# Designing an antibody Fv against V-type ATP synthase subunit F

The target is subunit F of a bacterial V-type ATP synthase.

Target sequence: MHHKIAIIGPKDAVLGFKALGLEAHSALDKDQAIETLQKLAKKTIGEEGFEKPAYAIIFIVEDLAMQIPADDYKKVSAAVMPAIVPIPGPKGTTGFGLKRISKIVEQAVGSDILGDK

Starting Fv, numbered sequentially along each chain: VH: EVQLQESGPSLVKPSQTLSLTCSVTGDSVTDGSWSWIRKFPGNKLEYMGYINLDGSTNYHPSLKSRISITRDTSKNQYYLQLNSVTTEDTATYYCARKYKGYWGQGTSVTVSS VL: DIVLTQSPATLSVTPGDSVSLSCRASQSISNHLHWYQQKSHESPRLLIKYASTLESGIPSRFSGSGSGTDFTLSINSVETEDFGMYFCQQNSQYPDTFGGGTKLEIK

Structure prediction before any mutation:
Amino acid sequence: MHHKIAIIGPKDAVLGFKALGLEAHSALDKDQAIETLQKLAKKTIGEEGFEKPAYAIIFIVEDLAMQIPADDYKKVSAAVMPAIVPIPGPKGTTGFGLKRISKIVEQAVGSDILGDK
Amino acid sequence: EVQLQESGPSLVKPSQTLSLTCSVTGDSVTDGSWSWIRKFPGNKLEYMGYINLDGSTNYHPSLKSRISITRDTSKNQYYLQLNSVTTEDTATYYCARKYKGYWGQGTSVTVSS
Amino acid sequence: DIVLTQSPATLSVTPGDSVSLSCRASQSISNHLHWYQQKSHESPRLLIKYASTLESGIPSRFSGSGSGTDFTLSINSVETEDFGMYFCQQNSQYPDTFGGGTKLEIK
């Protein structure tokens, strides 16, 4: 399976997730977050006529997700894949955030996606 | 550098359709979100709507029944269409790069018999 | 719709004075408040984004503060090129809205 997992959020919150195989995307405000989300959600992989979404899951720090206008969020999250999943942001260190994200991903999708690097 | 330039008629008759073009240079129209904003006589500004980088649109509720924002990726342009205009639509119309603070010079449109 | 109320409507100052312009929102908009300058026959220029972040290329005499409902644009030592209209804009809740503006003019 060629699908990727991405995470969107402040640089401090997302950079460490590269070690878990997630594609980290920095966004400091809702405007950067929604533009990034739209770009990733429309990316595809595969052969012409048989394209599939490039991402299975896009995680987004919930503080940013909640600031996105509801109409824009609804449109980008309308498809089943990629799944757009808000997550709690880390409070303090990125190490705490990494543990939360790793647990959520393991519970939702299994180890096959987490190990794919 | 991103540059935006509005073009279109300066005079439109009531009940007709106002059509404006924004020409974009320095960025691709598919790589951003693009707005139309107007300034009425008396300096009141109204955010009319925008087209997202994925092609979806959001419109001001008061305009929703008569506004259309579209784009042409091959010409790197996006467009405003406002149907059934009245004298209340007289304004300076700006195109703008949403989220980035880049605005065009504006084009003055008068709706008059 | 979120109403932005700017005050004063007109502010007359001498170059070198320091001034503050007010923008008040009808409900909390967190820090989703932006400041624009517009001079006669020009397009608006973004000065401050997200209440306090200075846009690249804007002189450091401009600064912004506030969150929630009360926001301030400050200009330390006004220069002659600073005279014109100042608008606040919110993008917390669609539709985006603008304040009525403050005219900064020479005394």

None of these antibodies has been made or assayed, so every structure and binding effect is a computed prediction.

## VH loops along the target's Glu35–Lys42 stretch

The starting Fv is the reference until a candidate outranks it. The first candidate has asparagine in place of VH Leu53, which lies against target Glu35, Gln38 and Lys39, and glutamine in place of VH Thr57, whose backbone hydrogen-bonds to target Lys75. It ranks far lower and has no reliable pose. Losing the nonpolar cover that leucine gives those long side chains may contribute.

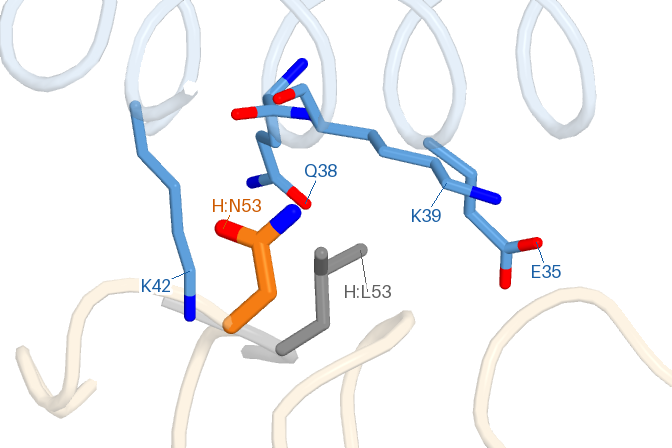
Asparagine (new, orange) in place of VH Leu53 (old, gray), with target Glu35, Gln38, Lys39 and Lys42 in blue. In every panel, a dashed line is a polar contact in that particular model; the text counts only contacts that most of the models share.

Next comes leucine in place of VH Ser33, which only grazes target Glu35 and Gln38. Predicted binding is greatly improved, and this becomes the reference. The leucine rests against target Gln38, probably filling space that serine leaves empty. Nearby, the VH Leu53 backbone gains a hydrogen bond to target Gln38, and VH Asp54 forms a salt bridge with target Lys75.

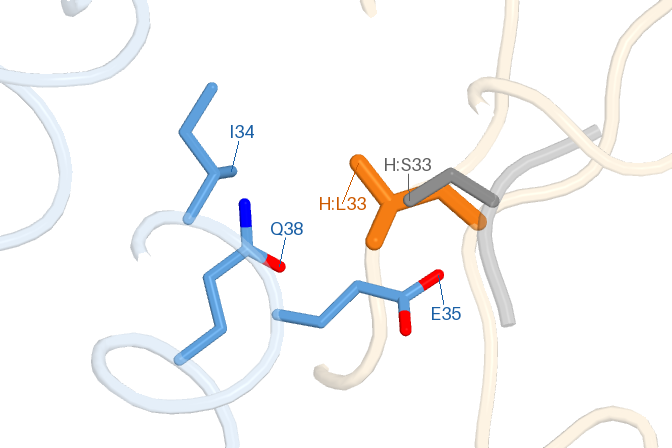
Leucine in place of VH Ser33, with target Ile34, Glu35 and Gln38.

One candidate combines tryptophan in place of VH Asn58, which skims target Asp71; threonine in place of VH Arg97, which pairs with target Glu35; and tryptophan in place of VH Tyr99, which contacts target Asp31, Ile34 and Asp72. It ranks lower. The tryptophans hydrogen-bond to target Asp71 and Glu35, respectively, but threonine makes no lasting contact. The lost salt bridge may outweigh these gains.

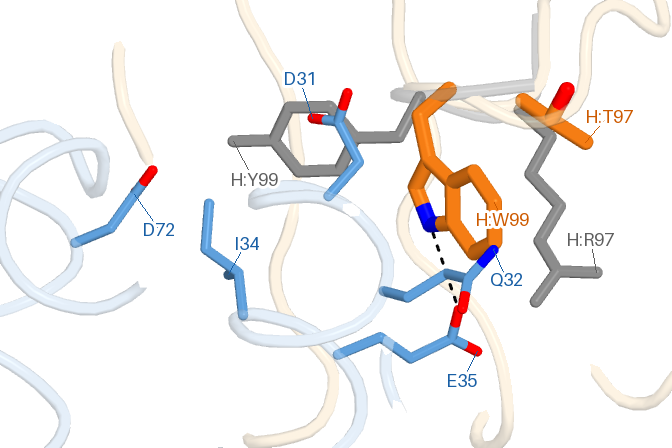
Tryptophan in place of VH Tyr99 and threonine in place of VH Arg97, with target Asp31, Ile34, Glu35 and Asp72.

VH Asn52 hydrogen-bonds to target Gln38 and touches target Lys75. Aspartate takes its place, alongside valine in place of VH Lys100 and leucine in place of VL Ser92, both marginal contacts. The predicted effect is strongly negative, and the pose is uncertain. Aspartate lacks asparagine's hydrogen-bond donor, a possible cause that the other replacements obscure.

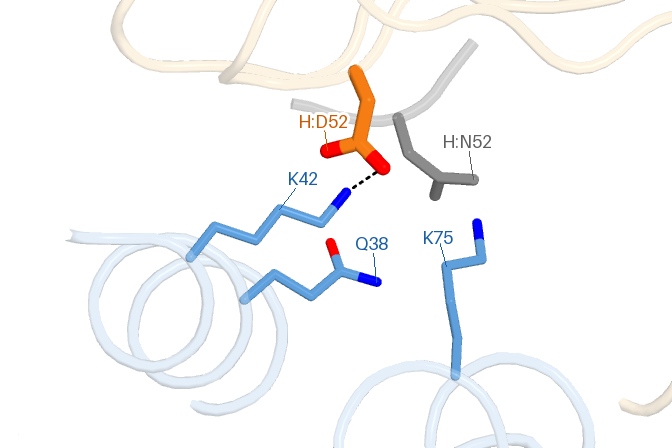
Aspartate in place of VH Asn52, with target Gln38, Lys42 and Lys75.

## Contacts around target Asp31 and Gln38

VL Tyr50 lies against target Asp29 and Asp31 and hydrogen-bonds to the latter. With valine in its place, predicted binding is essentially unchanged, so the reference stands. Valine keeps only the contact with target Asp29, suggesting that the ring and its hydrogen bond add little.

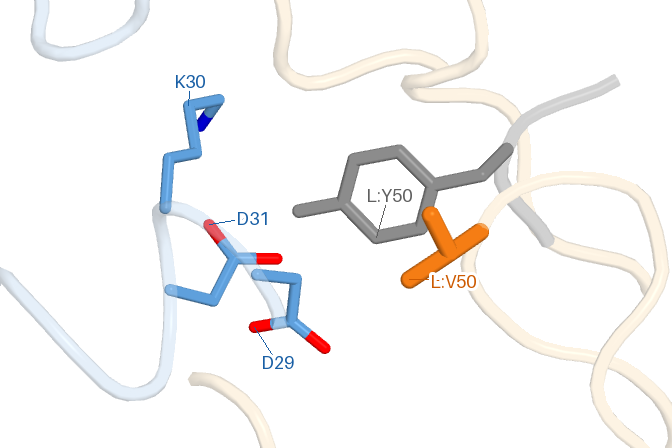
Valine in place of VL Tyr50, with target Asp29, Lys30 and Asp31.

Glycine in place of VH Leu33 removes the side chain resting on target Gln38, while phenylalanine in place of VH Tyr99 removes the hydroxyl bonded to target Asp72. This candidate ranks far lower. Phenylalanine still covers target Asp31 and Ile34, but glycine hardly reaches the target, and the bonds gained with leucine disappear. The missing bulk is the likelier cause, since the valine candidate also loses the bond to target Asp72 without evident cost.

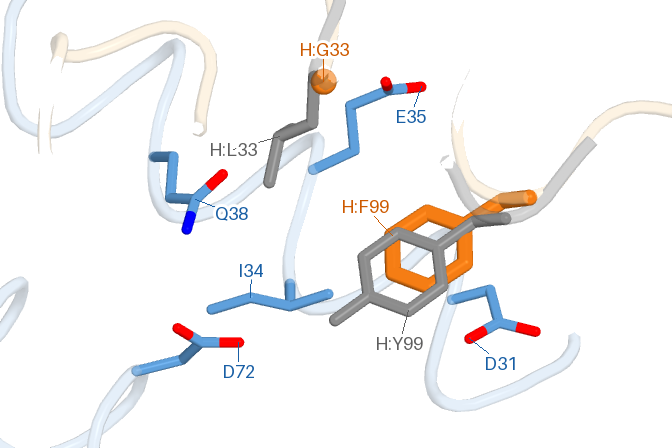
Phenylalanine in place of VH Tyr99 and glycine in place of VH Leu33, with target Asp31, Ile34, Gln38 and Asp72.

Another candidate has asparagine in place of VH Gly32, near target Glu35; isoleucine in place of VH Leu33, against target Gln38; and tyrosine in place of VH Asp54, the partner of target Lys75. Predicted binding is sharply reduced, with no dependable pose. Tyrosine cannot form the salt bridge, and the other two replacements may distort their loop.

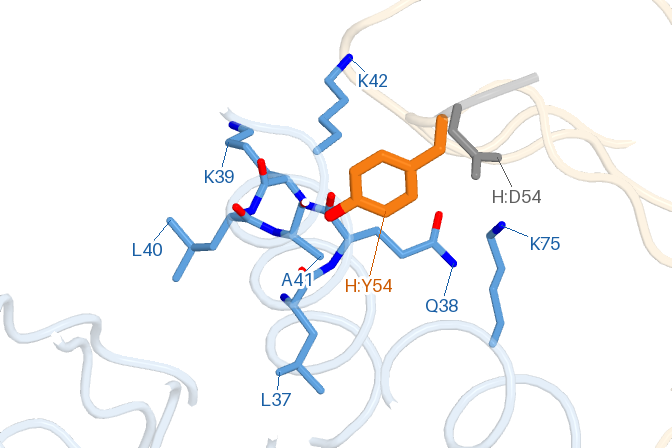
Tyrosine in place of VH Asp54, overlaid on the reference pose, with target Gln38, Lys42 and Lys75.

Leucine in place of VH Asn52, which bonds to target Gln38, is paired with arginine in place of VH Lys100, just within reach of target Glu35. The pair ranks far lower and gives no trustworthy pose. Arginine preserves the charge, so suspicion falls more on the lost amide.

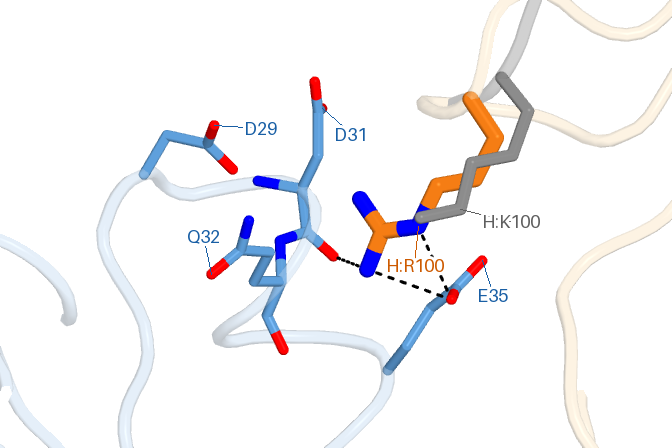
Arginine in place of VH Lys100, with target Asp29, Asp31, Gln32 and Glu35.

## The polar rim and the VH CDR2 loop

Alanine goes in place of VH Leu33, against target Gln38; glycine in place of VH Ser56, bonded to target Lys75; and tyrosine in place of VL His32, which contacts target Lys30 and Gln67. The predicted effect is large and negative. No pose can be trusted, though the result fits a need for bulk at VH position 33.

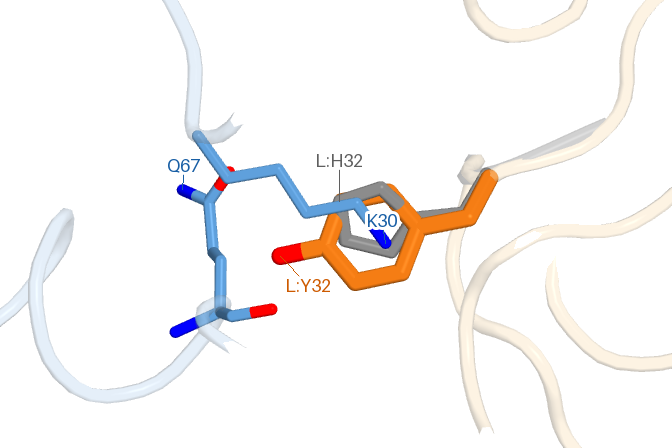
Tyrosine in place of VL His32, overlaid on the reference pose, with target Lys30 and Gln67.

VH Leu53 spans target Gln38, Lys39 and Lys42. Arginine takes its place, with glutamate in place of VH Asp54, paired with target Lys75, and aspartate in place of VH Asn58, near target Asp71. The candidate ranks far lower, its pose unresolved. Repulsion is plausible, as the arginine would face lysines and the new aspartate an acidic patch.

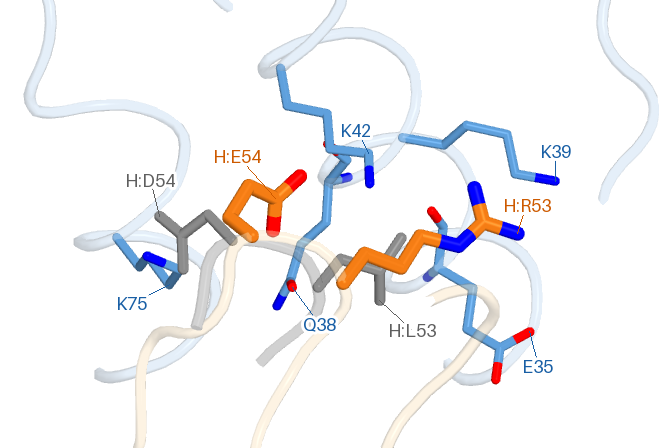
Arginine in place of VH Leu53 and glutamate in place of VH Asp54, overlaid on the reference pose, with target Lys39, Lys42 and Lys75.

Proline in place of VH Leu33, against target Gln38, accompanies serine in place of VH Tyr50, bonded to target Asp72, and leucine in place of VL Tyr94, which brushes target Asp71. Predicted binding is much reduced, and no convincing pose emerges. Proline may strain the backbone, and serine is probably too short to reach target Asp72.

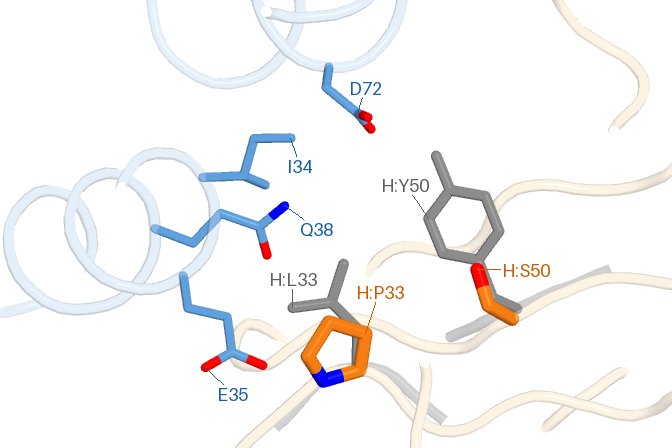
Proline in place of VH Leu33 and serine in place of VH Tyr50, overlaid on the reference pose, with target Gln38 and Asp72.

Tyrosine in place of VH Leu53 is tried alone, again at the contact with target Gln38, Lys39 and Lys42. It ranks far lower, without a credible pose. A long, rigid ring apparently fits this spot less well than a compact aliphatic group.

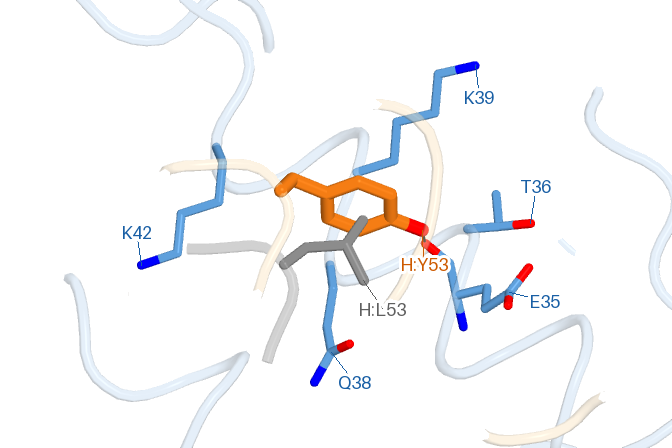
Tyrosine in place of VH Leu53, with target Glu35, Gln38, Lys39 and Lys42.

Alanine in place of VH Leu33 and leucine in place of VH Asn52 together alter two contacts with target Gln38. The predicted effect is negative. Both new side chains scarcely meet the target, and VH Asp54 and VH Ser56 lose their bonds to target Lys75. The original pair may help hold the neighboring loop in position.

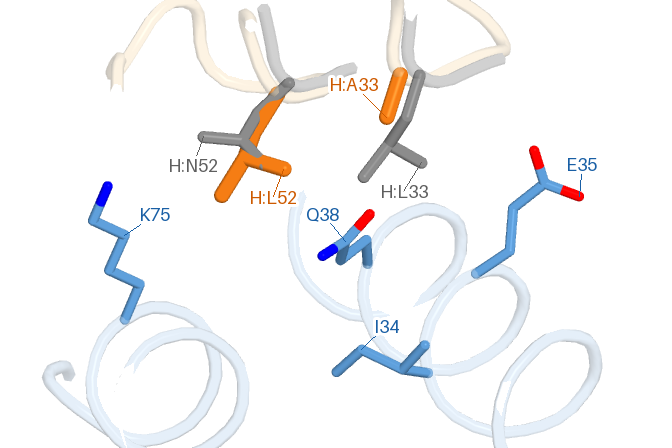
Leucine in place of VH Asn52 and alanine in place of VH Leu33, with target Glu35, Gln38 and Lys75.

## Side-chain shape across both chains

The next candidate has isoleucine in place of VH Leu53, on target Gln38, Lys39 and Lys42; isoleucine in place of VH Tyr99, on target Asp31, Ile34 and Asp72; and leucine in place of VL Tyr50, on target Asp29 and Asp31. It ranks higher, and all three replacements enter the reference.

The pose shifts. VH Ile53 keeps leucine's contacts, VH Ile99 meets target Asp31, Gln32 and Glu35, and VL Leu50 meets target Leu28 and Asp29. VH Leu33 leaves target Gln38, while VH Asp31 gains a salt bridge with target Lys42 and VH Asn52 bonds to target Asp72. Smaller side chains may allow better seating, but no single replacement can be credited.

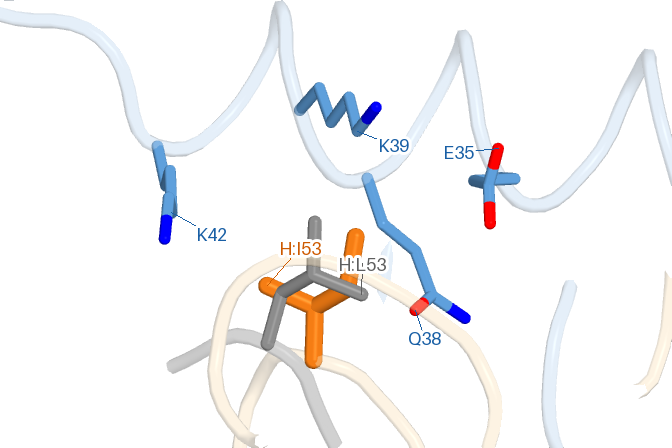
Isoleucine in place of VH Leu53, with target Glu35, Gln38, Lys39 and Lys42.

## VH CDR2 beside target Asp72 and Lys75

VH Asn58 now hydrogen-bonds to target Asp72. With aspartate in its place, predicted binding is greatly reduced. The new residue only brushes target Lys75, and VH Tyr50 loses its packing against target Asp72. Because the two side chains are nearly the same shape, the likely cause is the exchange of a donor for a repelling charge.

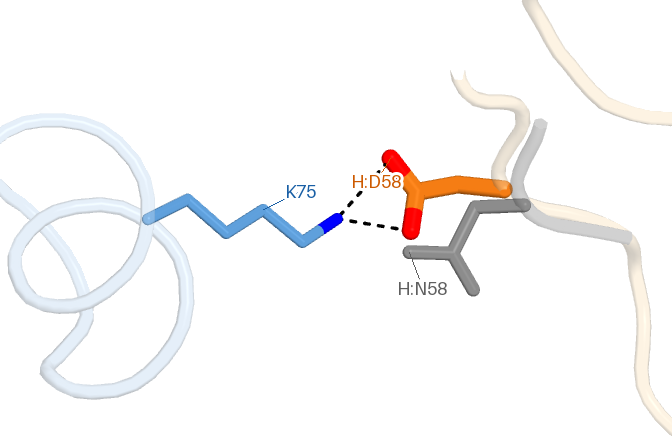
Aspartate in place of VH Asn58, with the previous binder overlaid on the new pose and target Lys75 shown.

Tyrosine goes in place of VH Ile53, on target Gln38, Lys39 and Lys42; asparagine in place of VH Asp54, now only loosely near target Gln38 and Lys75; and proline in place of VH Ile99, on target Asp31, Gln32 and Glu35. The combination ranks far lower. Asparagine engages target Lys75 and proline keeps isoleucine's partners, but tyrosine loses target Lys39 and the backbone bond to target Gln38. Its earlier result alone makes tyrosine the leading suspect.

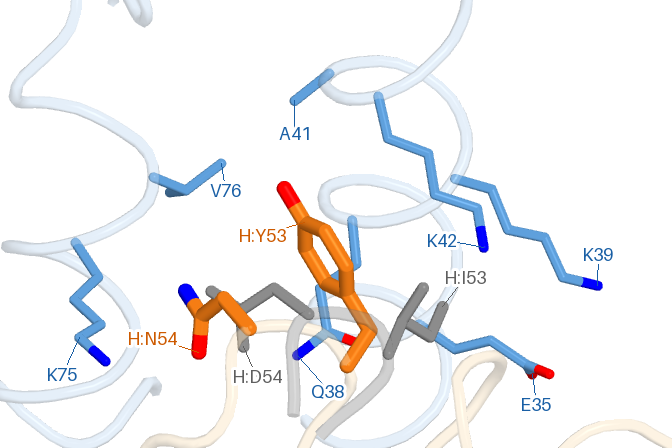
Tyrosine in place of VH Ile53 and asparagine in place of VH Asp54, with target Gln38, Lys39, Lys42 and Lys75.

Phenylalanine in place of VH Ser56, which touches target Lys75, comes with glycine in place of VH Lys100, which has no stable contact. Predicted binding is improved, and both replacements are kept. The ring lies against target Lys74 and Lys75, whose long, charged side chains can suit an aromatic face. VH Leu33 settles against target Asp31 and Ile34. Glycine makes no stable contact either, but it could help through loop shape, so the credit remains undivided.

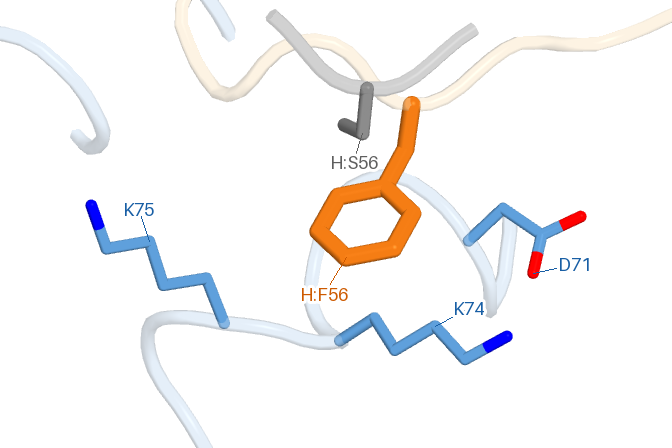
Phenylalanine in place of VH Ser56, with target Asp71, Lys74 and Lys75.

## What the target asks of a binder

The best design ranks far above the start and has a confidently predicted interface. It carries VH Leu33, Ile53, Phe56, Ile99 and Gly100, with VL Leu50.

Final Fv: VH: EVQLQESGPSLVKPSQTLSLTCSVTGDSVTDGLWSWIRKFPGNKLEYMGYINIDGFTNYHPSLKSRISITRDTSKNQYYLQLNSVTTEDTATYYCARKIGGYWGQGTSVTVSS VL: DIVLTQSPATLSVTPGDSVSLSCRASQSISNHLHWYQQKSHESPRLLIKLASTLESGIPSRFSGSGSGTDFTLSINSVETEDFGMYFCQQNSQYPDTFGGGTKLEIK

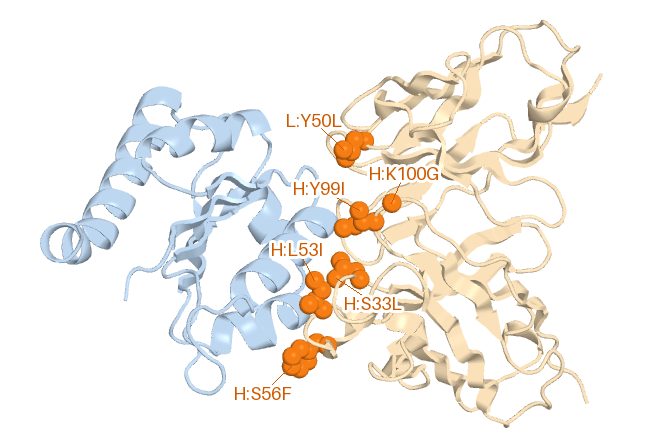
The final complex, with the target pale blue, the binder pale orange and the changed side chains as orange spheres.

The predictions favor nonpolar side chains of moderate size along the target's Asp31–Lys42 stretch: leucine at VH 33, and leucine or isoleucine at VH 53. Isoleucine at VH 99, leucine at VL 50 and phenylalanine at VH 56 also appear to suit, although each is supported only in combination.

They also favor keeping polar partners matched to the target's charges. VH Tyr50, Asn52 and Asn58 hydrogen-bond to target Asp72. VH Arg97 pairs with target Glu35, and VH Asp31 with target Lys42. VH Lys98 and VL Asp96, neither varied here, pair with target Asp31 and Lys30, respectively.

The clearest things to avoid, on these predictions, are a small side chain at VH 33, tyrosine at VH 53 and aspartate at VH 58. Evidence from combined replacements also argues against asparagine or arginine at VH 53 and against giving up VH Asn52.